Mutating a minibinder against a DUF4426 domain-containing protein

The target is a DUF4426 domain-containing protein from Alteromonadales.

Target sequence: MKYLILLSSLFLTACSSTPSSFNITETMNIIALAEEHAPQGIKGVFKFKIKASGVVRGKVYLNTELDYRDRRSISVSIAPQLVPEFVQQYGEAPDSFFINKKIEVTGQAKRIKILFISNGRATEKYYYQTHVEINALEQIKLIG

Starting minibinder: DRKEELLEEIKELVKEAKKDGESVIIVFFEGDDGEKVLPIDAYGKTLEELYEDIEYELAELEEE

Computed backbone of the complex, before any changes:
């Protein structure tokens, strides 16, 4: 946390206030900032309470809302190759271990375009989600 | 065939999103079974890498 504040203090005091939150208002602030700065999003240190998880083809998604399609949800995604490292460190697979846990995530919150294929055909429908991708074990720290 | 046409449609959508610098996830709807998710992550990948991922994920989806 202090490193992020120091890195951004000269540029913008407001940037040093990248929200870290266990409540919906602060999560929505992160989403809004990521969308405002799309496609690059925002880099920072974020705090989340994980309410739900899923696994899709080995990739683990940790979600701040019970329904990952909820527009208020942020998804923290863990690359499949990291899952064994999480098991080694935490004693359990991350999709199980982090449920109802509070975590600190260092990374980049980005807007992700969700595209729809319906009945074997591409559609023009889409919506946005906000993801933070984890490619190194150190990006996640357990708070409680 | 429909699979080849679908693959080309998906590649075109991903190409357009990549051109704008966007990261993309593709969601499939299969009638009343609900959605199936094909996570194609464009972040930091070349078009060639993305096309390979799309082909692999579609093949895996078809194999059940």
């Amino acid at each position: 946390m202090k490193y992020l504040i120091l890195l951004s203090s000269l540029f913008l005091t407001a940037c040093s206030s990248t929200p870290s939150s266990f409540n919906i208002t602060e999560t929505m602030n992160i989403i809004a900032l990521a969308e405002e700065h799309a496609p690059q999003g925002i880099k920072g240190v974020f705090k989340f309470k994980i309410k739900a998880s899923g696994v899709v083809r080995g990739k683990v998604y940790l979600n701040t809302e019970l329904d990952y399609r909820d527009r208020r949800s942020i998804s923290v995604s863990i690359a499949p190759q990291l899952v064994p490292e999480f098991v080694q460190q935490y004693g359990e697979a991350p999709d199980s271990f982090f449920i109802n846990k509070k975590i600190e995530v260092t990374g980049q919150a980005k807007r992700i375009k969700i595209l729809f294929i319906s009945n074997g055909r591409a559609t023009e429908k889409y919506y946005y989600q906000t993801h933070v991708e984890i490619n190194a074990l150190e990006q996640i720290k357990l708070i409680g | 065939d429909r699979k080849e046409e679908l693959l080309e449609e998906i590649k075109e959508l991903v190409k357009e999103a990549k051109k704008d610098g966007e990261s993309v996830i593709i969601v499939f709807f299969e009638g009343d079974d609900g959605e199936k998710v094909l996570p194609i992550d464009a972040y930091g990948k070349t078009l060639e890498e993305l096309y390979e991922d799309i082909e692999y994920e579609l093949a895996e989806l078809e194999e059940e």

All structures and binding changes here are computed rather than measured, and reflect how a structure prediction model rates each variant's interface.

1. We begin with p.Phe28Gly/p.Phe29Lys/p.Glu35Asp/p.Glu60Asn. On the binder's first strand, Phe28 rests against target Ile117 and Phe29 against target Phe116, while loop residue Glu35 and second-helix Glu60 form salt bridges with target Arg69 and Arg57. Computed binding is essentially unchanged, so we keep the starting design. Both bridges and most of that aromatic contact disappear, although Lys29 retains a backbone bond to target Ile117. These side chains may contribute little in this arrangement.

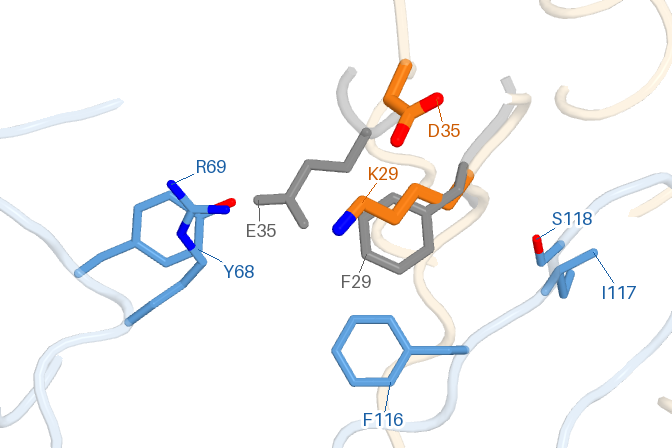
The mutations p.Phe29Lys/p.Glu35Asp near target Tyr68, Arg69, Phe116 and Ile117, with old side chains gray, new ones orange and target residues blue. Dashes in these pictures mark polar contacts in a single prediction; some don't hold up in repeat predictions, and the text doesn't count them.

2. Next is p.Phe28Ile alone, replacing the ring beside target Ile117 with a smaller, branched side chain. Computed binding goes up sharply, making this the best design so far. Ile28 only grazes target Ile117, which binder Leu13 now reaches, and a few contacts elsewhere are lost. The contacts hardly explain so large a gain; perhaps isoleucine's preference for strands helps.

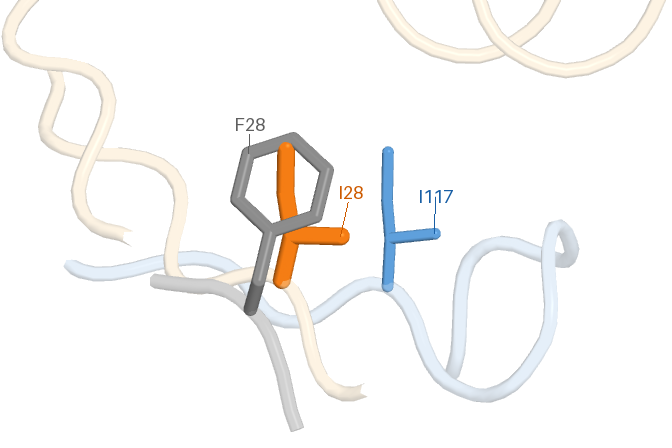
A view of p.Phe28Ile beside target Ile117.

3. Staying on that strand, p.Ile26Val/p.Phe29Leu trims residues that touch target Ile117 and Phe116, respectively. This candidate is predicted to bind far more weakly and is set aside. Both side-chain contacts survive, but position 29 loses its backbone bond to target Asn119. Smaller side chains may support the strand less well, though we cannot separate the two mutations.

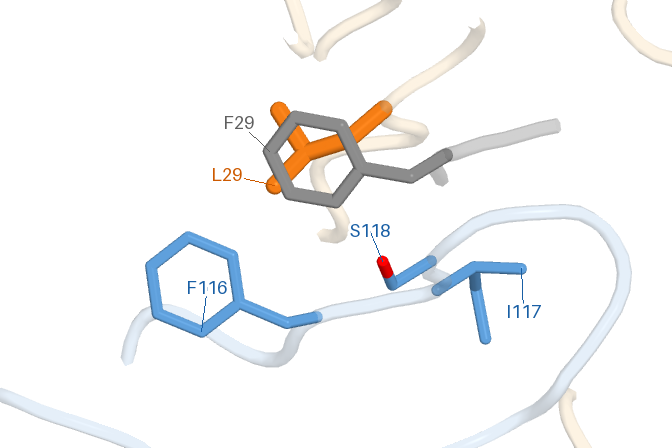
The site of p.Phe29Leu, with target Phe116, Ile117 and Ser118.

4. In the binder's first helix, p.Leu13Tyr enlarges a residue nestled against target Leu115, Ile117 and Ala122. Computed binding goes down steeply, and leucine stays. Tyrosine keeps those neighbors and even adds a hydrogen bond to the backbone of target Thr123. Possibly the ring is too bulky here; an added hydrogen bond need not improve a design.

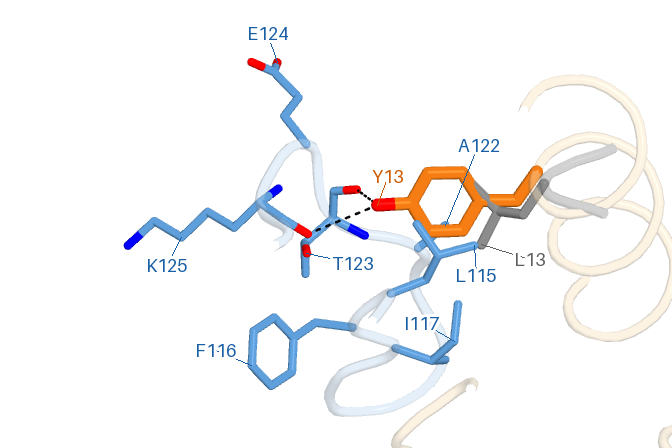
A close-up of p.Leu13Tyr among target Leu115, Ile117, Ala122 and Thr123.

5. Now consider p.Glu9Met/p.Val24Thr/p.Glu30Ser/p.Tyr43Arg. The binder's helical Glu9 touches target Arg121, strand residue Val24 meets target Leu115, Glu30 skims target Asn119 and Gly120, and loop residue Tyr43 leans on target Pro39. Computed binding goes down, and none is kept. The binder shifts: Met9 contacts target Arg121 and Ala122, Thr24 moves to target Ile112, and Ser30 joins the backbone pairing. Arg43 bridges to target Glu133 but approaches target Lys110, a repulsion that could be part of the cost.

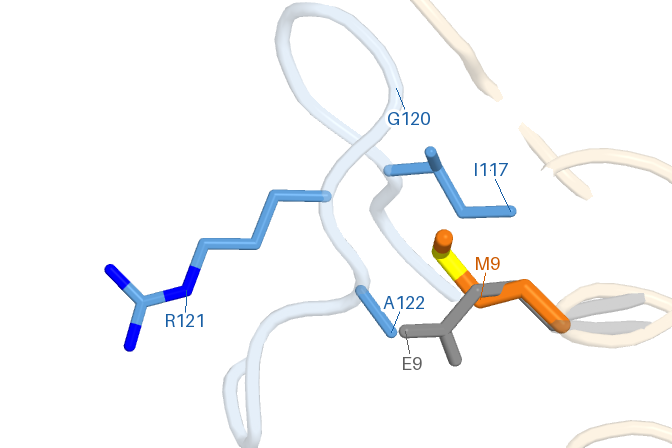
The mutation p.Glu9Met near target Arg121 and Ala122, with the old binder laid onto the new pose.

6. With p.Glu22Arg/p.Gly31Ala we change two binder loops. Glu22 forms salt bridges with target Arg111 and Lys113, and the Gly31 backbone bonds to target Asn119. The candidate is predicted to bind much more weakly and is dropped. It cannot be placed reliably on the target, so its contacts are unknown. Arginine facing two positive residues is a plausible cause, though losing glycine's flexibility could also matter.

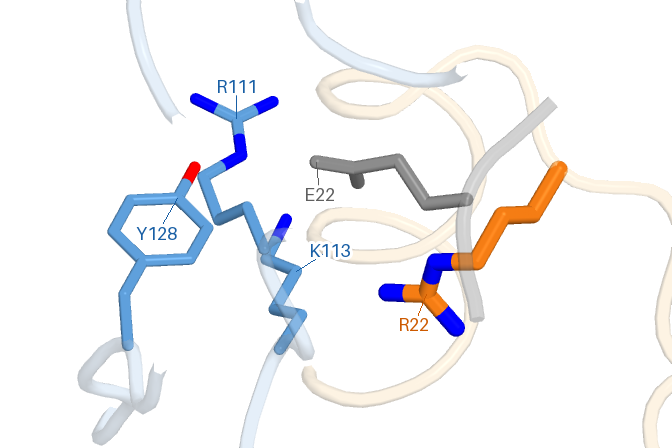
The mutation p.Glu22Arg near target Arg111 and Lys113, with the variant laid onto the earlier design's pose.

7. In p.Glu9Ala/p.Val24Glu/p.Val27Ile, the first two positions touch target Arg121 and Leu115, while binder Val27 contacts target Phe116 and pairs with the target's backbone. Computed binding goes up, and we carry all three forward. Ala9 sits against target Ile117, Arg121 and Ala122, Glu24 bridges to target Lys110 and touches Ile112, and Ile27 meets target Ile117. The binder also shifts, with its Ile26 now pairing with target Lys113. The strand appears to slip by one residue, giving its side chains new partners, and no single mutation can take the credit.

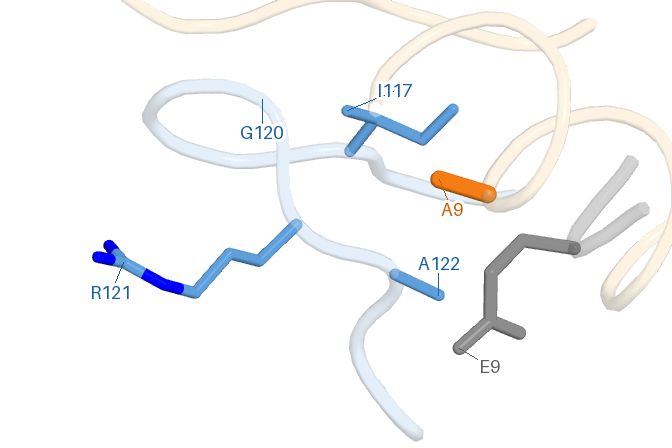
A view of p.Glu9Ala with target Ile117, Gly120, Arg121 and Ala122.

8. The pair p.Leu6Lys/p.Pro39Glu introduces charges where first-helix Leu6 touches target Ile117 and second-strand Pro39 touches target Val56. This candidate is predicted to bind more tightly and becomes the best design so far. Lys6 makes only glancing contact, whereas Glu39 gains a salt bridge to target Lys59 and a hydrogen bond to target Tyr61. Those bonds may outweigh the lost packing, but neither mutation is tested alone.

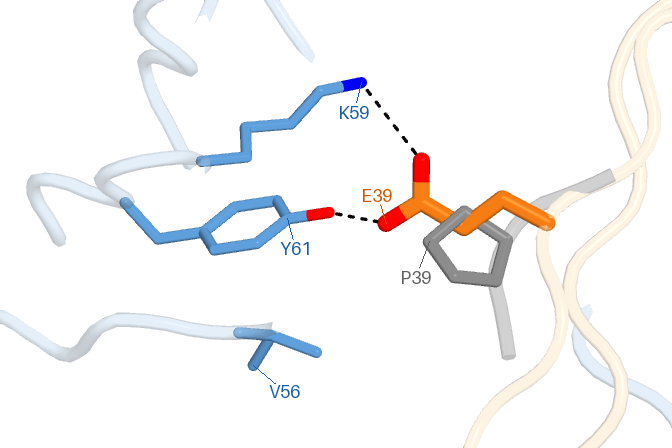
The site of p.Pro39Glu, with target Val56, Lys59 and Tyr61.

9. Next, p.Glu30Gly removes a first-strand side chain. Binder Glu30 now lies against target Phe116, bridges to target Lys125 and makes backbone bonds with target Ile117 and Asn119. Computed binding goes down, so glutamate stays. Glycine merely brushes target Ile117. Since the backbone bonds vanish too, the side chain probably helps hold this end of the strand in place.

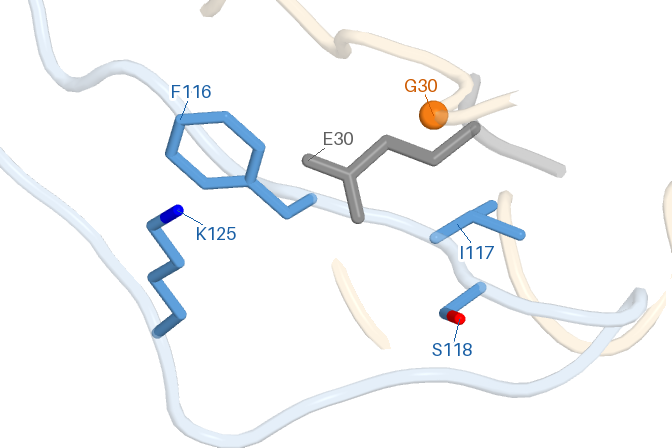
A close-up of p.Glu30Gly with target Phe116, Ile117 and Lys125.

10. Take p.Ile27Asn/p.Gly31Asn/p.Asp33Ala/p.Leu61Phe. Binder Ile27 contacts target Ile117, loop residues Gly31 and Asp33 skim target Asn119 and Gly120, and second-helix Leu61 rests on target Arg57. Computed binding goes down a long way, and we discard the candidate. No trustworthy arrangement of the complex emerges. A polar asparagine at the hydrophobic position 27 is one suspect among the four mutations.

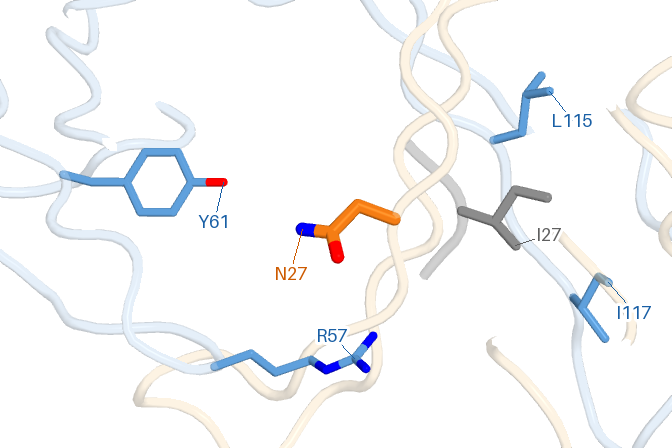
The mutation p.Ile27Asn with target Leu115 and Ile117, the variant overlaid on the earlier design's pose.

11. In the second helix, p.Glu57Asp shortens a side chain that forms a salt bridge with target Arg57. Computed binding holds level, and the best design so far stands. Aspartate makes no lasting target contact, which suggests that this bridge is dispensable here.

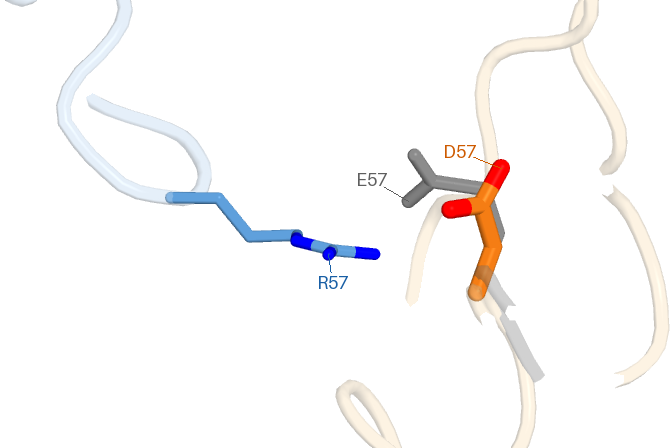
A view of p.Glu57Asp and target Arg57.

12. Then comes p.Leu13Ile/p.Ile25Leu/p.Asp32Gly/p.Glu60Gln. Binder Leu13 touches target Leu115, Ile117 and Ala122, and Ile25 also meets target Leu115. The backbone of loop residue Asp32 bonds to target Asn119, while Glu60 grazes target Arg57. Predicted binding is about the same, and nothing is adopted. Ile13 and Leu25 preserve their contacts, and Gly32 loses its bond. The hydrophobic patch seems to tolerate aliphatic side chains of equal size.

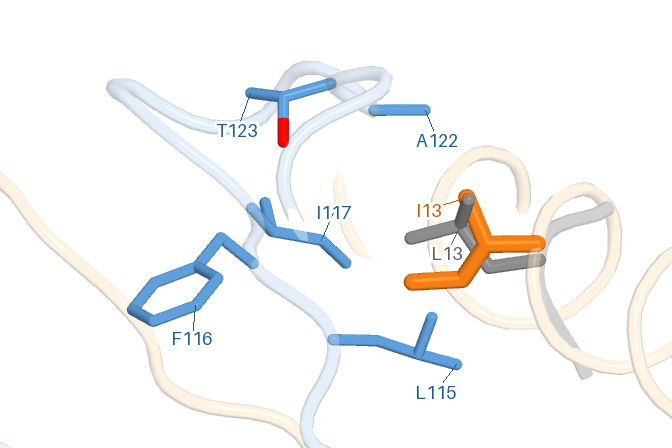
The site of p.Leu13Ile, with target Leu115, Ile117 and Ala122.

13. With p.Asp33Glu/p.Glu64Trp, we alter a loop residue just within reach of target Gly120 and the binder's terminal residue, which bridges to target Arg57. The candidate is predicted to bind far more weakly and is left behind. Neither new residue holds a steady contact, and binder Ala9 loses target Arg121. Exposing tryptophan may be costly, but the contacts do not account well for the size of the drop.

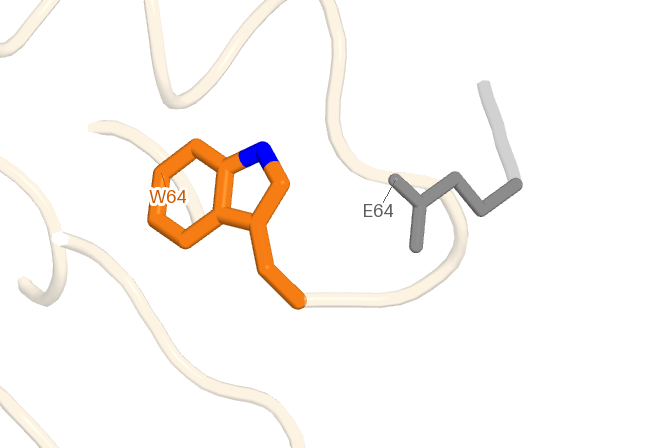
The mutation p.Glu64Trp, with the old binder laid onto the new pose and no target residue close enough to draw.

14. In p.Glu30Ser, a small polar residue replaces the glutamate that reaches target Phe116 and Lys125. Computed binding goes down, and we retain Glu30. Serine keeps only the backbone bond to target Ile117. Like glycine, it apparently lacks the reach and charge that suit this site.

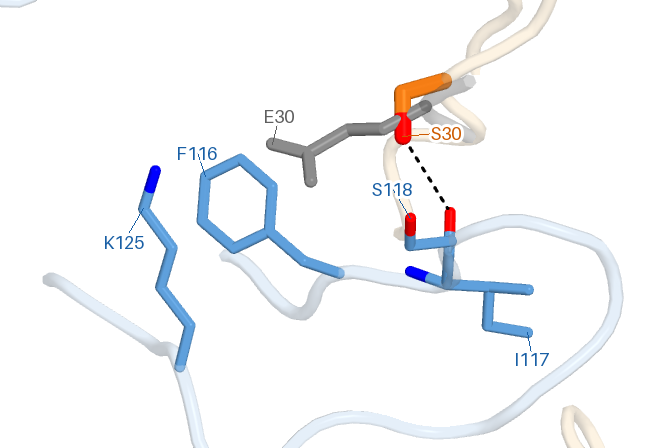
A close-up of p.Glu30Ser with target Phe116, Ile117 and Lys125.

15. Now we try p.Glu12Lys/p.Glu24Pro/p.Glu30Gln/p.Leu61Lys. First-helix Glu12 skims target Ala122, Glu24 bonds with target Lys110 and Lys113, Glu30 bridges to target Lys125, and Leu61 touches target Arg57. This candidate is predicted to bind more weakly and is not kept. Lys12 remains peripheral. Proline, lacking both charge and an amide hydrogen, loses the salt bridge and backbone bond at position 24. Gln30 keeps its packing and pairing but not its bridge, and Lys61 brings positive charge near target Arg57. Any of these could contribute.

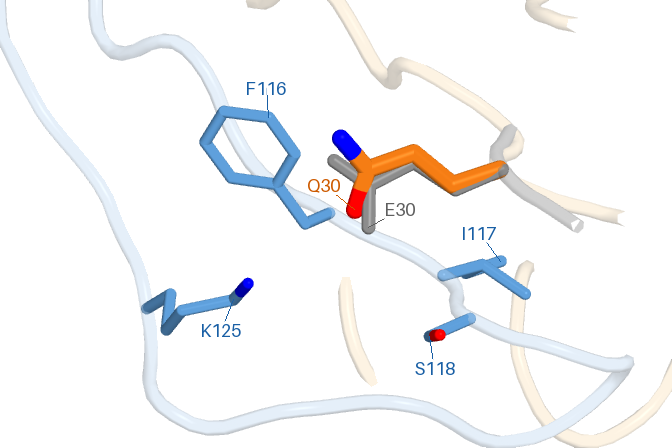
A view of p.Glu30Gln beside target Phe116, Ile117 and Lys125.

16. Consider p.Ile26Trp/p.Val37Ile/p.Glu39Pro/p.Glu57Asp. Binder Ile26 lies on target Ile112 and Ile114, second-strand Val37 touches target Val56, Glu39 bonds with target Lys59 and Tyr61, and Glu57 bridges to target Arg57. Computed binding goes up, giving a new best design so far. Trp26 keeps the old contacts and extends to target Tyr61, Tyr68 and His131, while Ile37 adds target Tyr68. Pro39 trades the polar bonds for target Val56, and Asp57 now engages target Arg57 through both backbone and side chain. Filling an aromatic hollow with tryptophan is an appealing explanation, although the four mutations arrive together.

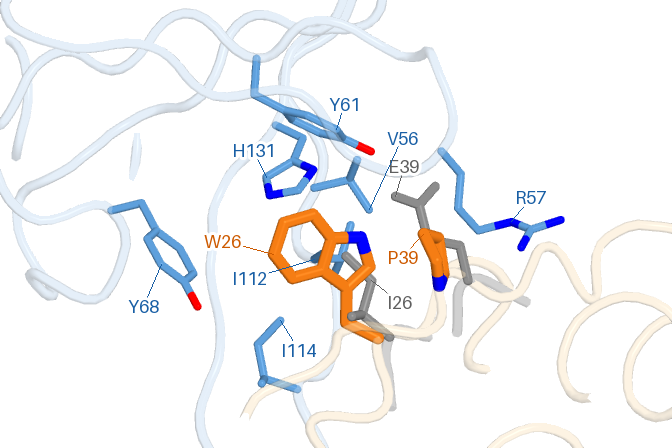
The mutations p.Ile26Trp/p.Glu39Pro among target Val56, Tyr61, Tyr68, Ile112, Ile114 and His131.

17. In p.Ile28Tyr/p.Asp33Asn/p.Glu35Val, the main contact belongs to binder Ile28, now against target Arg69, Ile114 and Phe116. In the loop, Asp33 has no steady partner and Glu35 brushes target Arg69. Computed binding goes down sharply, and the mutations are dropped. Tyr28 keeps its neighbors and adds a hydrogen bond to target Gln129, while the loop gains nothing. The contacts leave the loss unexplained, though a ring may fit poorly here, consistent with the earlier gain from replacing Phe28 with isoleucine.

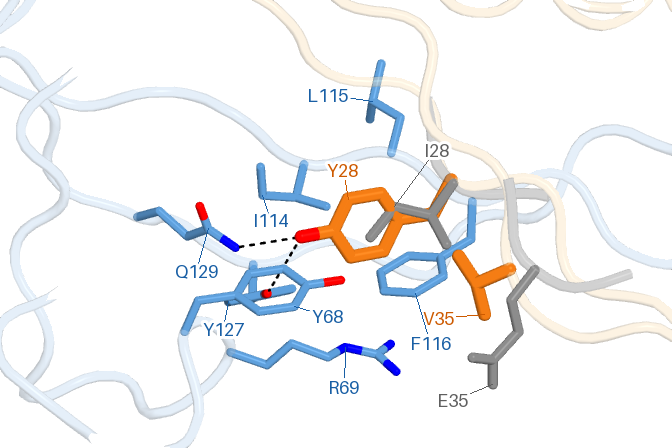
The mutations p.Ile28Tyr/p.Glu35Val with target Arg69, Ile114, Phe116 and Gln129.

The overall best is candidate 16, predicted to bind far more tightly than the starting design. It carries p.Leu6Lys/p.Glu9Ala/p.Val24Glu/p.Ile26Trp/p.Val27Ile/p.Phe28Ile/p.Val37Ile/p.Glu57Asp.

Final sequence: DRKEEKLEAIKELVKEAKKDGESEIWIIFEGDDGEKILPIDAYGKTLEELYEDIEYDLAELEEE

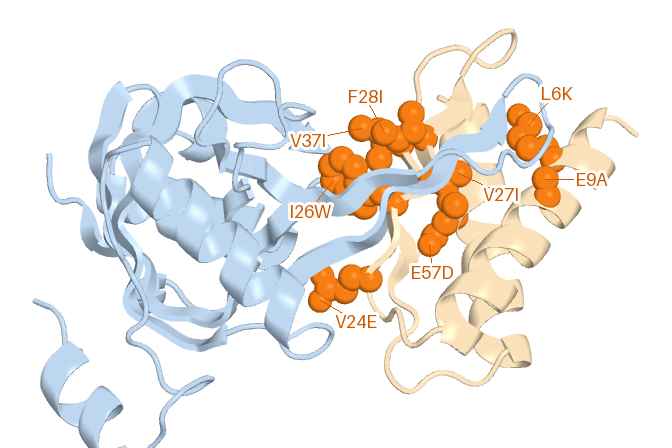
The whole final complex, with the target pale blue, the binder pale orange and side chains that differ from the start as orange spheres.

So what does this target want? The predictions favor a binder strand whose positions 24, 26, 28 and 30 pair with the target's backbone from Lys113 to Asn119. In the middle, they favor hydrophobic side chains: Trp26 reaching target Tyr61, Tyr68 and His131, and branched Ile28 against target Ile114 and Phe116. Toward the ends, they favor acids, with Glu22, Glu24 and Glu30 facing target Arg111, Lys110 and Lys125. Of these choices, only Ile28 and Glu30 have support from single mutations.

Around that strand, the favored design covers target Leu115 and Ile117 with binder Ala9, Ile10, Leu13, Ile25, Ile27 and Phe29. Binder Ile37 and Pro39 cover target Val56, and Asp57 and Glu60 face target Arg57, though individual bridges there can be dispensable. The predictions argue against tyrosine at binder position 13 and glycine or serine at 30. Less certainly, because the mutations come in groups, they discourage positive charge at 22 or 61, proline at 24, a polar residue at 27 and tyrosine at 28.